Researcher: The surface this nanobody covers takes in strands, loops and the end of a helix on its target, a GIY-YIG domain-containing protein from a Poribacteria bacterium.

The target sequence is: MSKIEDFAFYGVTGHQYIFQVYPIGTEFKDIGGVYIFSRREINSQGSGTHNLLYIGQSISFPRRLTRLHDKWNSVFRNGGNCVCVYSDLNDGNRNKIEEDLIRKYQPPLNKRFE

The starting binder is: QVQLQESGGGLVMTGGSLRLSCAVSGRTFSSLDMAWFRQAPGKEREFVSGMSGVSGITYSADSVKDRFTISRDKTKNTVYLQMNSLKPEDTAVYYCAARPLNFAGSNRAVSGYDYWGQGTQVTVSS

Computed backbone of the complex, before any changes:
Amino acid sequence: MSKIEDFAFYGVTGHQYIFQVYPIGTEFKDIGGVYIFSRREINSQGSGTHNLLYIGQSISFPRRLTRLHDKWNSVFRNGGNCVCVYSDLNDGNRNKIEEDLIRKYQPPLNKRFE
Amino acid sequence: QVQLQESGGGLVMTGGSLRLSCAVSGRTFSSLDMAWFRQAPGKEREFVSGMSGVSGITYSADSVKDRFTISRDKTKNTVYLQMNSLKPEDTAVYYCAARPLNFAGSNRAVSGYDYWGQGTQVTVSS
Repeated sequence: MSKIEDFAFYGVTGHQYIFQVYPIGTEFKDIGGVYIFSRREINSQGSGTHNLLYIGQSISFPRRLTRLHDKWNSVFRNGGNCVCVYSDLNDGNRNKIEEDLIRKYQPPLNKRFE
Repeated sequence: QVQLQESGGGLVMTGGSLRLSCAVSGRTFSSLDMAWFRQAPGKEREFVSGMSGVSGITYSADSVKDRFTISRDKTKNTVYLQMNSLKPEDTAVYYCAARPLNFAGSNRAVSGYDYWGQGTQVTVSS
């Protein structure tokens, strides 16, 4: 499926991350990074907005971002319609980015406190 | 589920001060980003000041940043707007607004907030 937009998310550190936004169910090449399941809506000014439902990371998007994902049904039930991705091949970077974003946005499906 | 109720508005002379309150019920405000907006007669509702629920970091419109201060009292689940050095152009209905922490979008736009109070009138006379 085609990319919807680029979108900036900010971590608790203030660092900006430009994510690529796709419809849920998009097939990805075998790359890894940080991903966000979100409910995307268009505001009255025509801009995309996101309610972040879950943040994760993976060494392989195509292996992780399937109907077998443990949060798949909960994301759908909460109106999730997008997966946003940020490619990064470094394990340490992916973990730090994931934590930075989870601390900022506290998505409902990322455990209530840890 | 979130309810917001403003109070503290009224008539004040130019150069005076008022403190507005926004009582939050249904959820603690630490699980919400909070903001104040205002709407003068015949004008669009505009951003005044806001506060992050996580960090408590505040941000304000340039026109008020040196005169207005947003703050909170966690024990009363209440957000305040301290307005000093008031001018006639500050005359407006002031609205409290809130959104969940997991929202990403502009923190200064009306469309970015899900919950709104009824508003409280502030009138600054010369």

How do they meet?

Modeller: Mainly through the binder's CDR3 loop. Every structure and every effect on binding described here is computed, not measured. Numbering runs sequentially along each chain, without an antibody scheme, and each mutant is compared with its parent, the best design so far.

Researcher: Binder N102 hydrogen-bonds to the backbone of target L52 and rests against P108. What does N102S do?

Modeller: It is expected to hurt badly. The model finds no reliable placement for the mutant. Serine may be too short to reproduce asparagine's fit against L52 and P108.

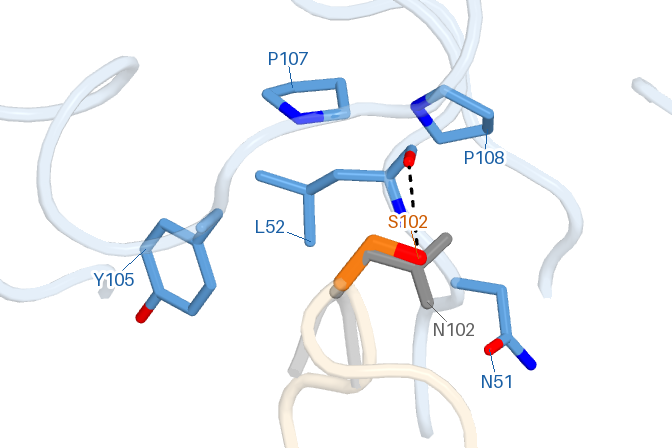
N102S beside target N51, L52, Y105, P107 and P108, with the old side chain gray, the new one orange and target residues blue. Each close-up shows one of several predicted models, with close polar atoms joined by dashes; the text follows the consensus of the predictions, so the two can differ.

Researcher: Binder S111 only grazes target N43 and S44. How about S111E?

Modeller: It is predicted to bind better and becomes the parent. Glutamate lies against N43 and hydrogen-bonds to the backbone and side chain of S44. Its extra length probably brings hydrogen-bond acceptors within reach of this polar patch.

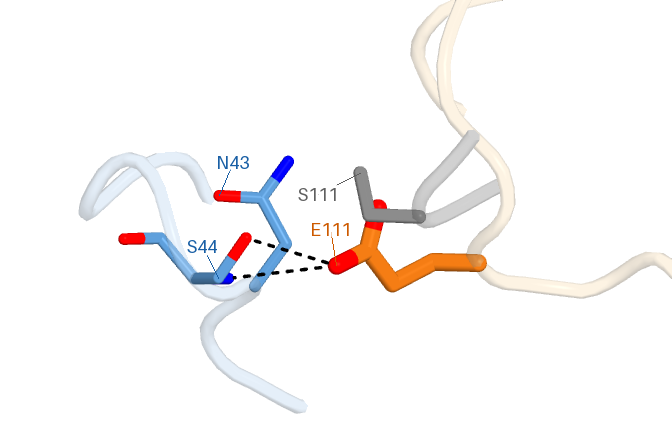
S111E with target N43 and S44.

Researcher: Binder L101 rests on target Q106, binder F103 on target T49, and binder G105 brushes target F7 and T49. What if L101G, F103M and G105P come together?

Modeller: That mutant is far less likely to bind, by the model, and has no dependable pose. Losing leucine's bulk or constraining the loop with proline could be responsible, but the swaps cannot be separated.

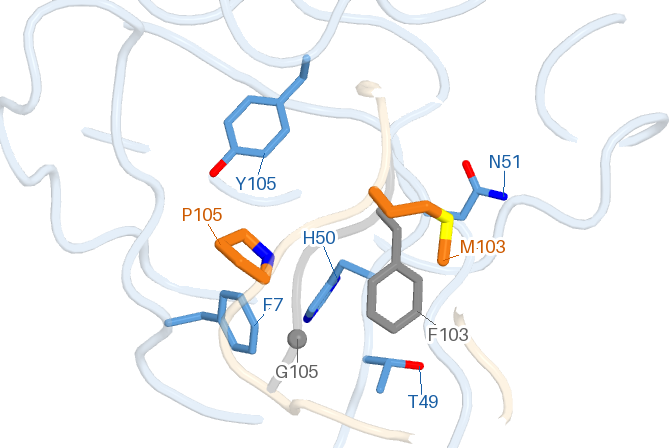
F103M and G105P with target F7, T49, H50, N51 and Y105.

Researcher: And S55G, L101W and A104G? Binder S55 has no lasting contact, and L101 meets target Q106. Binder A104 nestles against target F7, F9 and Y105, with its backbone bonded to that of target H50.

Modeller: The combination is a much poorer predicted binder, with no trustworthy placement. Glycine at 104 removes a methyl group from an aromatic patch, which plausibly costs something, though that swap is not isolated.

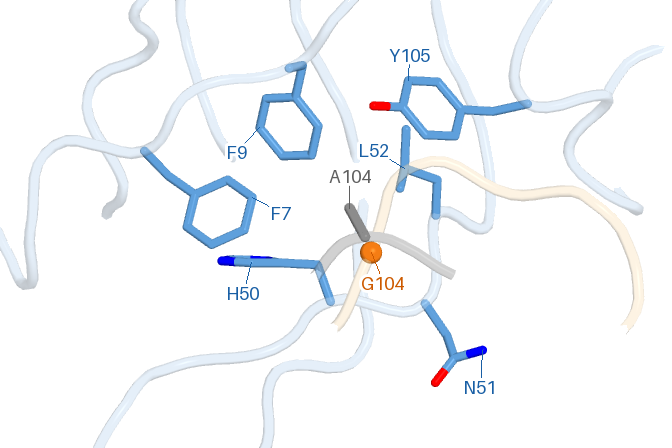
A104G, with the mutant laid onto the parent's pose, beside target F7, F9, H50, N51, L52 and Y105.

Researcher: What about L101W alone, replacing the leucine against target Q106?

Modeller: It is predicted to bind far worse, again without a settled pose. Tryptophan may be too bulky here. This swap could account for the previous result, so the effects of S55G and A104G remain unknown.

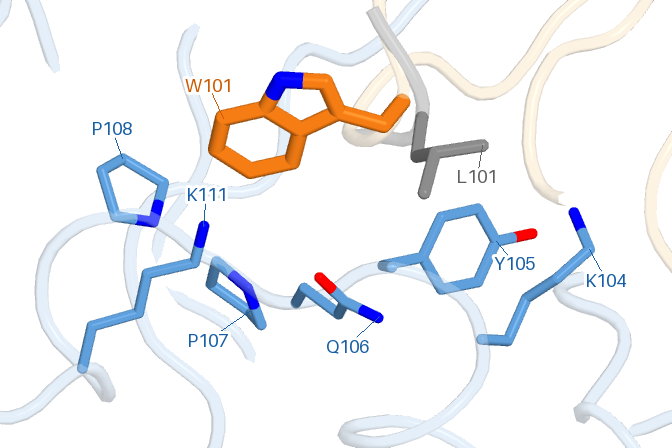
L101W with target K104, Y105, Q106, P107, P108 and K111.

Researcher: Binder F103 leans on target T49. How does F103L fare?

Modeller: Predicted binding is about the same, so the parent stays. Leucine only skims target T49, H50, N51 and Y105, and binder N102 loses target P108. Meanwhile binder D33 gains a salt bridge to target K104, binder S55 meets target V12, and binder S106 hydrogen-bonds to target N43. The gains may offset the losses.

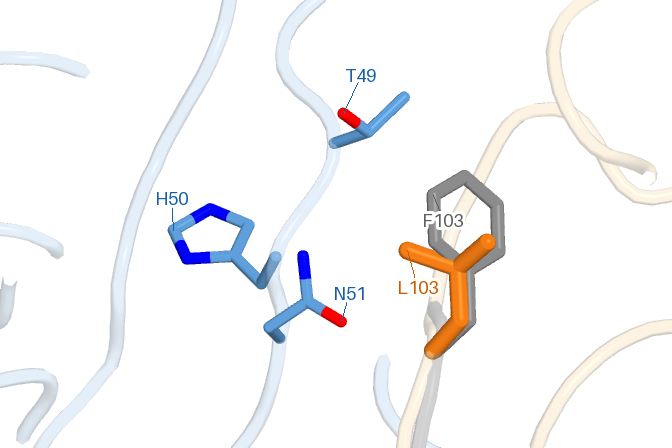
F103L with target T49, H50 and N51.

Researcher: And F103R, replacing that same ring on target T49?

Modeller: It is expected to help, and is carried forward. Arginine keeps the T49 contact and adds a hydrogen bond to target N51. Binder S106 also settles against target T49, hydrogen-bonding to it and to N43. A long side chain with a polar tip seems to suit these polar strand residues.

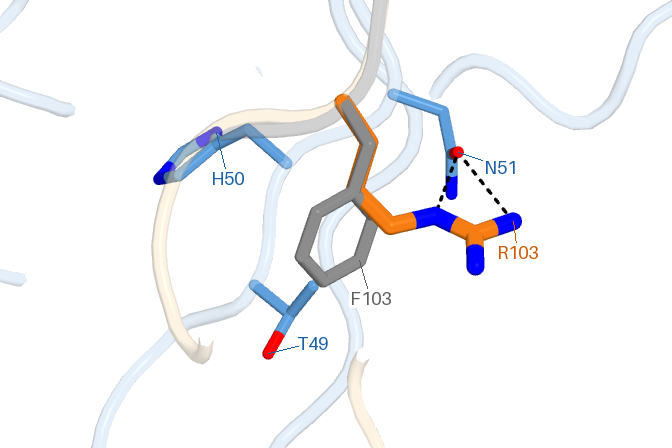
F103R with target T49, H50 and N51.

Researcher: Binder D33 lightly touches target K104, binder R103 holds target T49 and N51, and binder A104 sits in the aromatic patch. What comes of D33A, R103Y and A104H?

Modeller: Together they are expected to hurt greatly, and no convincing pose emerges. Histidine may crowd the space alanine occupies, and tyrosine may lose the N51 bond, but no swap can be singled out.

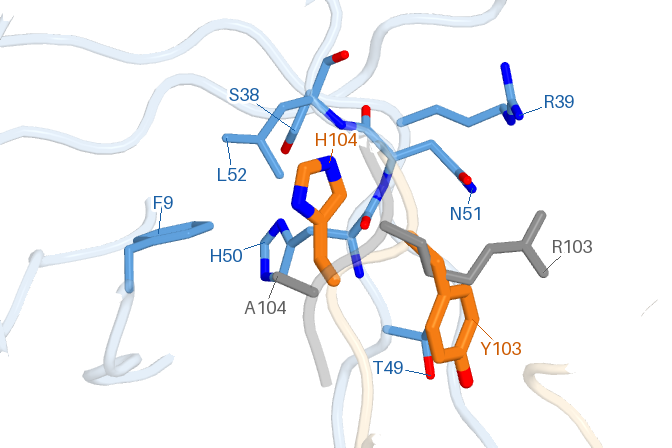
A104H and R103Y, with the mutant laid onto the parent's pose, beside target F9, S38, R39, T49, H50, N51 and L52.

Researcher: In CDR2, binder S52 just reaches target K104. What does S52Y do?

Modeller: It gives a better predicted binder, the new parent. Tyrosine lies against K104, probably because a broad ring offers lysine's long hydrocarbon stem more surface than serine can.

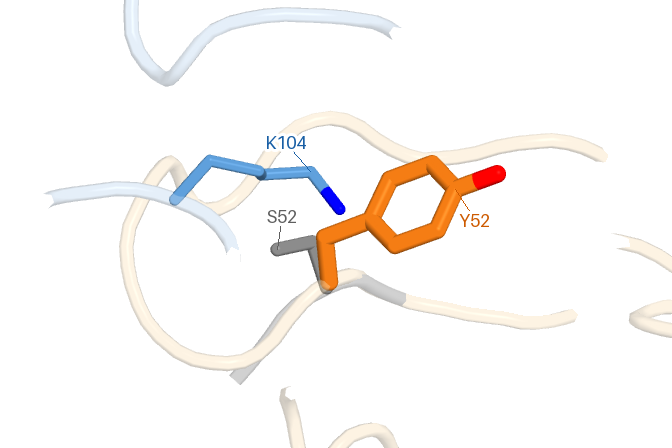
S52Y with target K104.

Researcher: Binder M34, in CDR1, makes no consistent contact with the target. What about M34T?

Modeller: It is expected to make little difference and is not kept. Threonine makes no regular contact either, which likely explains the indifference.

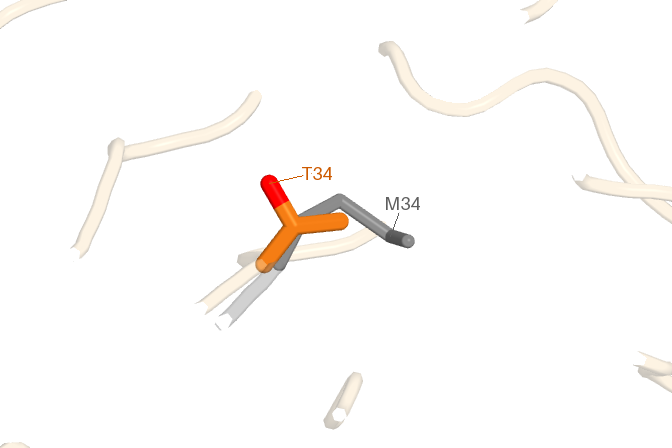
M34T, with no target residue close enough to be drawn.

Researcher: Binder R103 lies on target T49 and bonds to N51. What happens with R103F in this parent?

Modeller: The mutant is predicted to bind far worse. Phenylalanine keeps T49 but loses the N51 bond, and binder S106 lets go of target N43 and T49. A new backbone hydrogen bond between binder L101 and target K104 apparently cannot compensate. Arginine may matter partly by positioning the nearby loop.

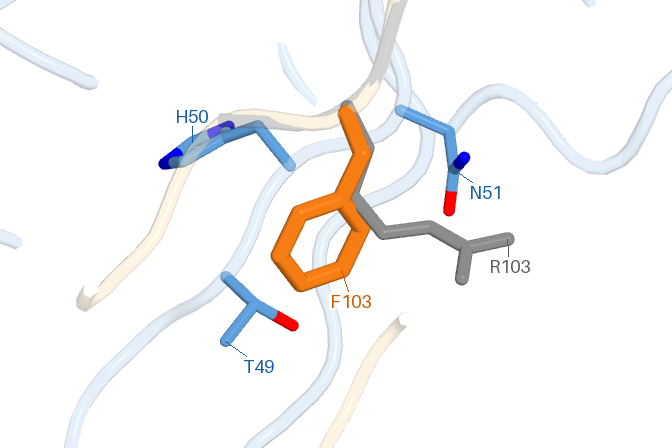
R103F with target T49, H50 and N51.

Researcher: Binder V54, in CDR2, sits against target V12. How does V54I compare?

Modeller: It is about as likely to bind, by the model, so valine stays. Isoleucine makes only glancing contact with target V12, R103 and K104. A little more hydrocarbon seems to add nothing useful.

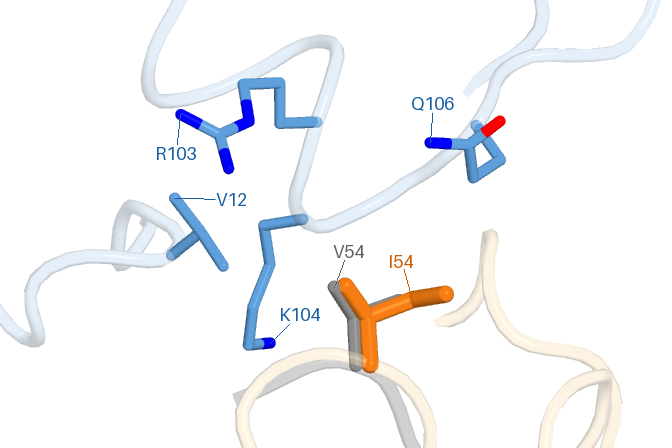
V54I with target V12, R103, K104 and Q106.

Researcher: Consider S55D, S106T and E111G. In the parent, binder S55 rests on target V12, binder S106 bonds to target N43 and T49, and binder E111 engages target N43 and S44.

Modeller: That is a much poorer predicted binder. All the new residues make only faint contact: aspartate with target V12 and K104, threonine with N43, S47 and T49, and glycine with N43. Binder V54 also loses target V12, and binder R103 loses target T49 and N51. The hydrogen-bond network appears to unravel, though each swap's share is unknown.

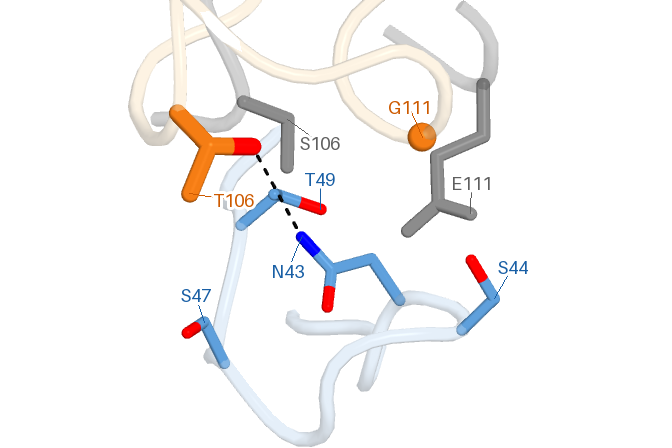
S106T and E111G with target N43, S44, S47 and T49.

Researcher: What about F29V, V54R and A109E? Binder V54 touches target V12, while binder F29 and A109 have no persistent partner on the target.

Modeller: This mutant is more likely to bind, by the model, and all three swaps are carried forward. Binder R54 hydrogen-bonds to the backbones of target R103, F113 and E114 and lies along K104 and Q106. Binder V29 has no stable contact, and binder E109 merely brushes target Q45. Arginine's tip suits backbone carbonyls, which offers a plausible explanation, but no mutant isolates it.

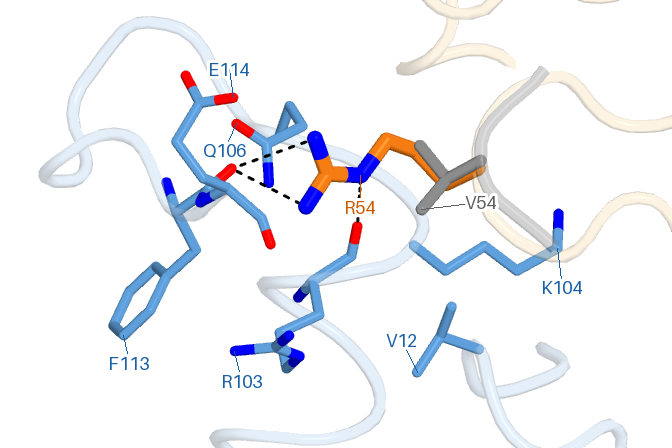
V54R with target V12, R103, K104, Q106, F113 and E114.

Researcher: Binder Y52 covers target K104, binder R54 makes those backbone bonds, and binder E111 holds target N43 and S44. What do Y52I, R54V and E111S do?

Modeller: They are expected to hurt severely. Isoleucine scarcely reaches target K104, valine meets V12 and K104 without arginine's bonds, and serine only grazes N43. Binder N102 also loses target P108. Target K104 gains a salt bridge with binder D33 and a backbone hydrogen bond with binder L101, but the combined losses presumably outweigh these.

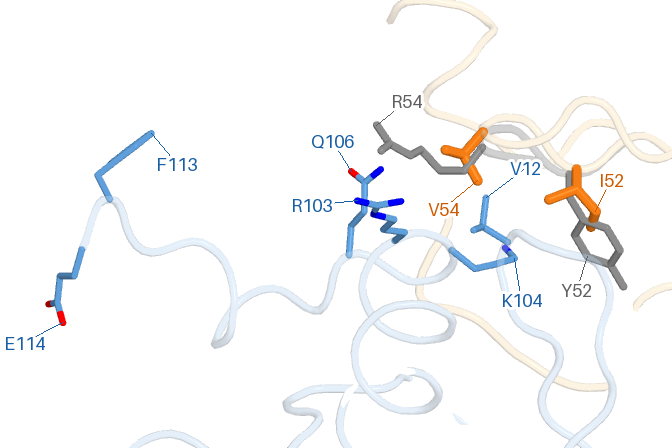
R54V and Y52I with target V12, R103, K104, Q106, F113 and E114.

Researcher: And Y52K alone, replacing the ring against target K104?

Modeller: It is far less likely to bind, by the model. The new lysine puts a positive charge near K104. Binder R54 no longer lies along target K104 and Q106, and binder S55 leaves target V12. Repulsion, together with loss of the ring, probably unsettles CDR2.

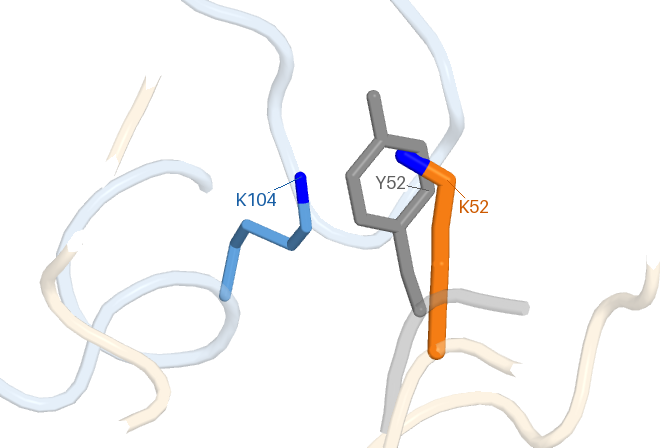
Y52K with target K104.

Researcher: Binder R103 contacts target T49 and bonds to N51. How does R103Q fare?

Modeller: It is predicted to bind much worse. Glutamine only skims target H50, N51 and Y105. Binder N102 loses its packing against target L52, binder S106 its bond to target T49, and binder E111 its packing against target N43, although binder E109 gains a bond to N43. Polarity alone seems insufficient, so arginine's reach or charge may be what matters.

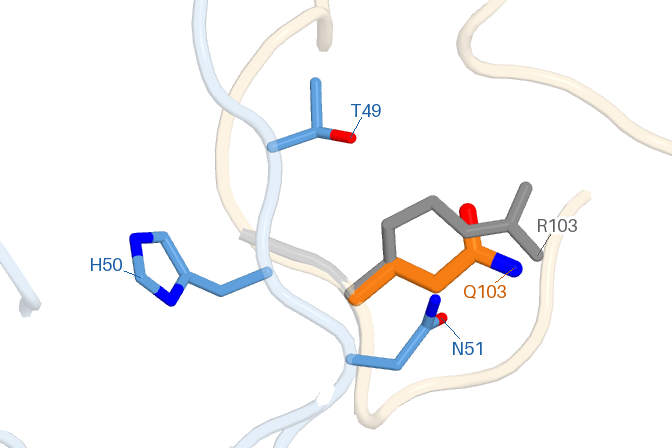
R103Q with target T49, H50 and N51.

Researcher: Which design is best overall?

Modeller: The one carrying F29V, S52Y, V54R, F103R, A109E and S111E. It is predicted to bind far better than the start, and its interface is modelled with confidence.

Its sequence is: QVQLQESGGGLVMTGGSLRLSCAVSGRTVSSLDMAWFRQAPGKEREFVSGMYGRSGITYSADSVKDRFTISRDKTKNTVYLQMNSLKPEDTAVYYCAARPLNRAGSNREVEGYDYWGQGTQVTVSS

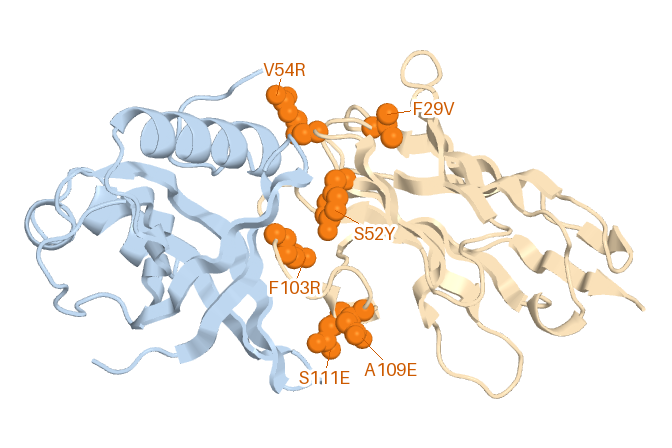
The whole final complex, with the target pale blue, the binder pale orange and the side chains that differ from the start as orange spheres.

Researcher: What does this target want from a binder?

Modeller: The predictions favor a CDR3 that pairs its backbone with the target strand at H50 and L52. That core has leucine at binder 101 against target Q106, asparagine at 102 against target L52 and P108, and alanine at 104 among target F7, F9 and Y105, although the case for alanine rests on contacts and combined swaps.

Around it, they favor polar side chains that reach a partner: arginine at binder 103 for target T49 and N51, and glutamate at 111 for target N43 and S44, with serine at 106 joining that network. In CDR2 they favor tyrosine at 52 against target K104 and, less certainly, arginine at 54 reaching the target's backbone.

They argue against serine at binder 102, tryptophan at 101, trading arginine at 103 for phenylalanine or glutamine, and placing lysine at 52 beside the target's own K104.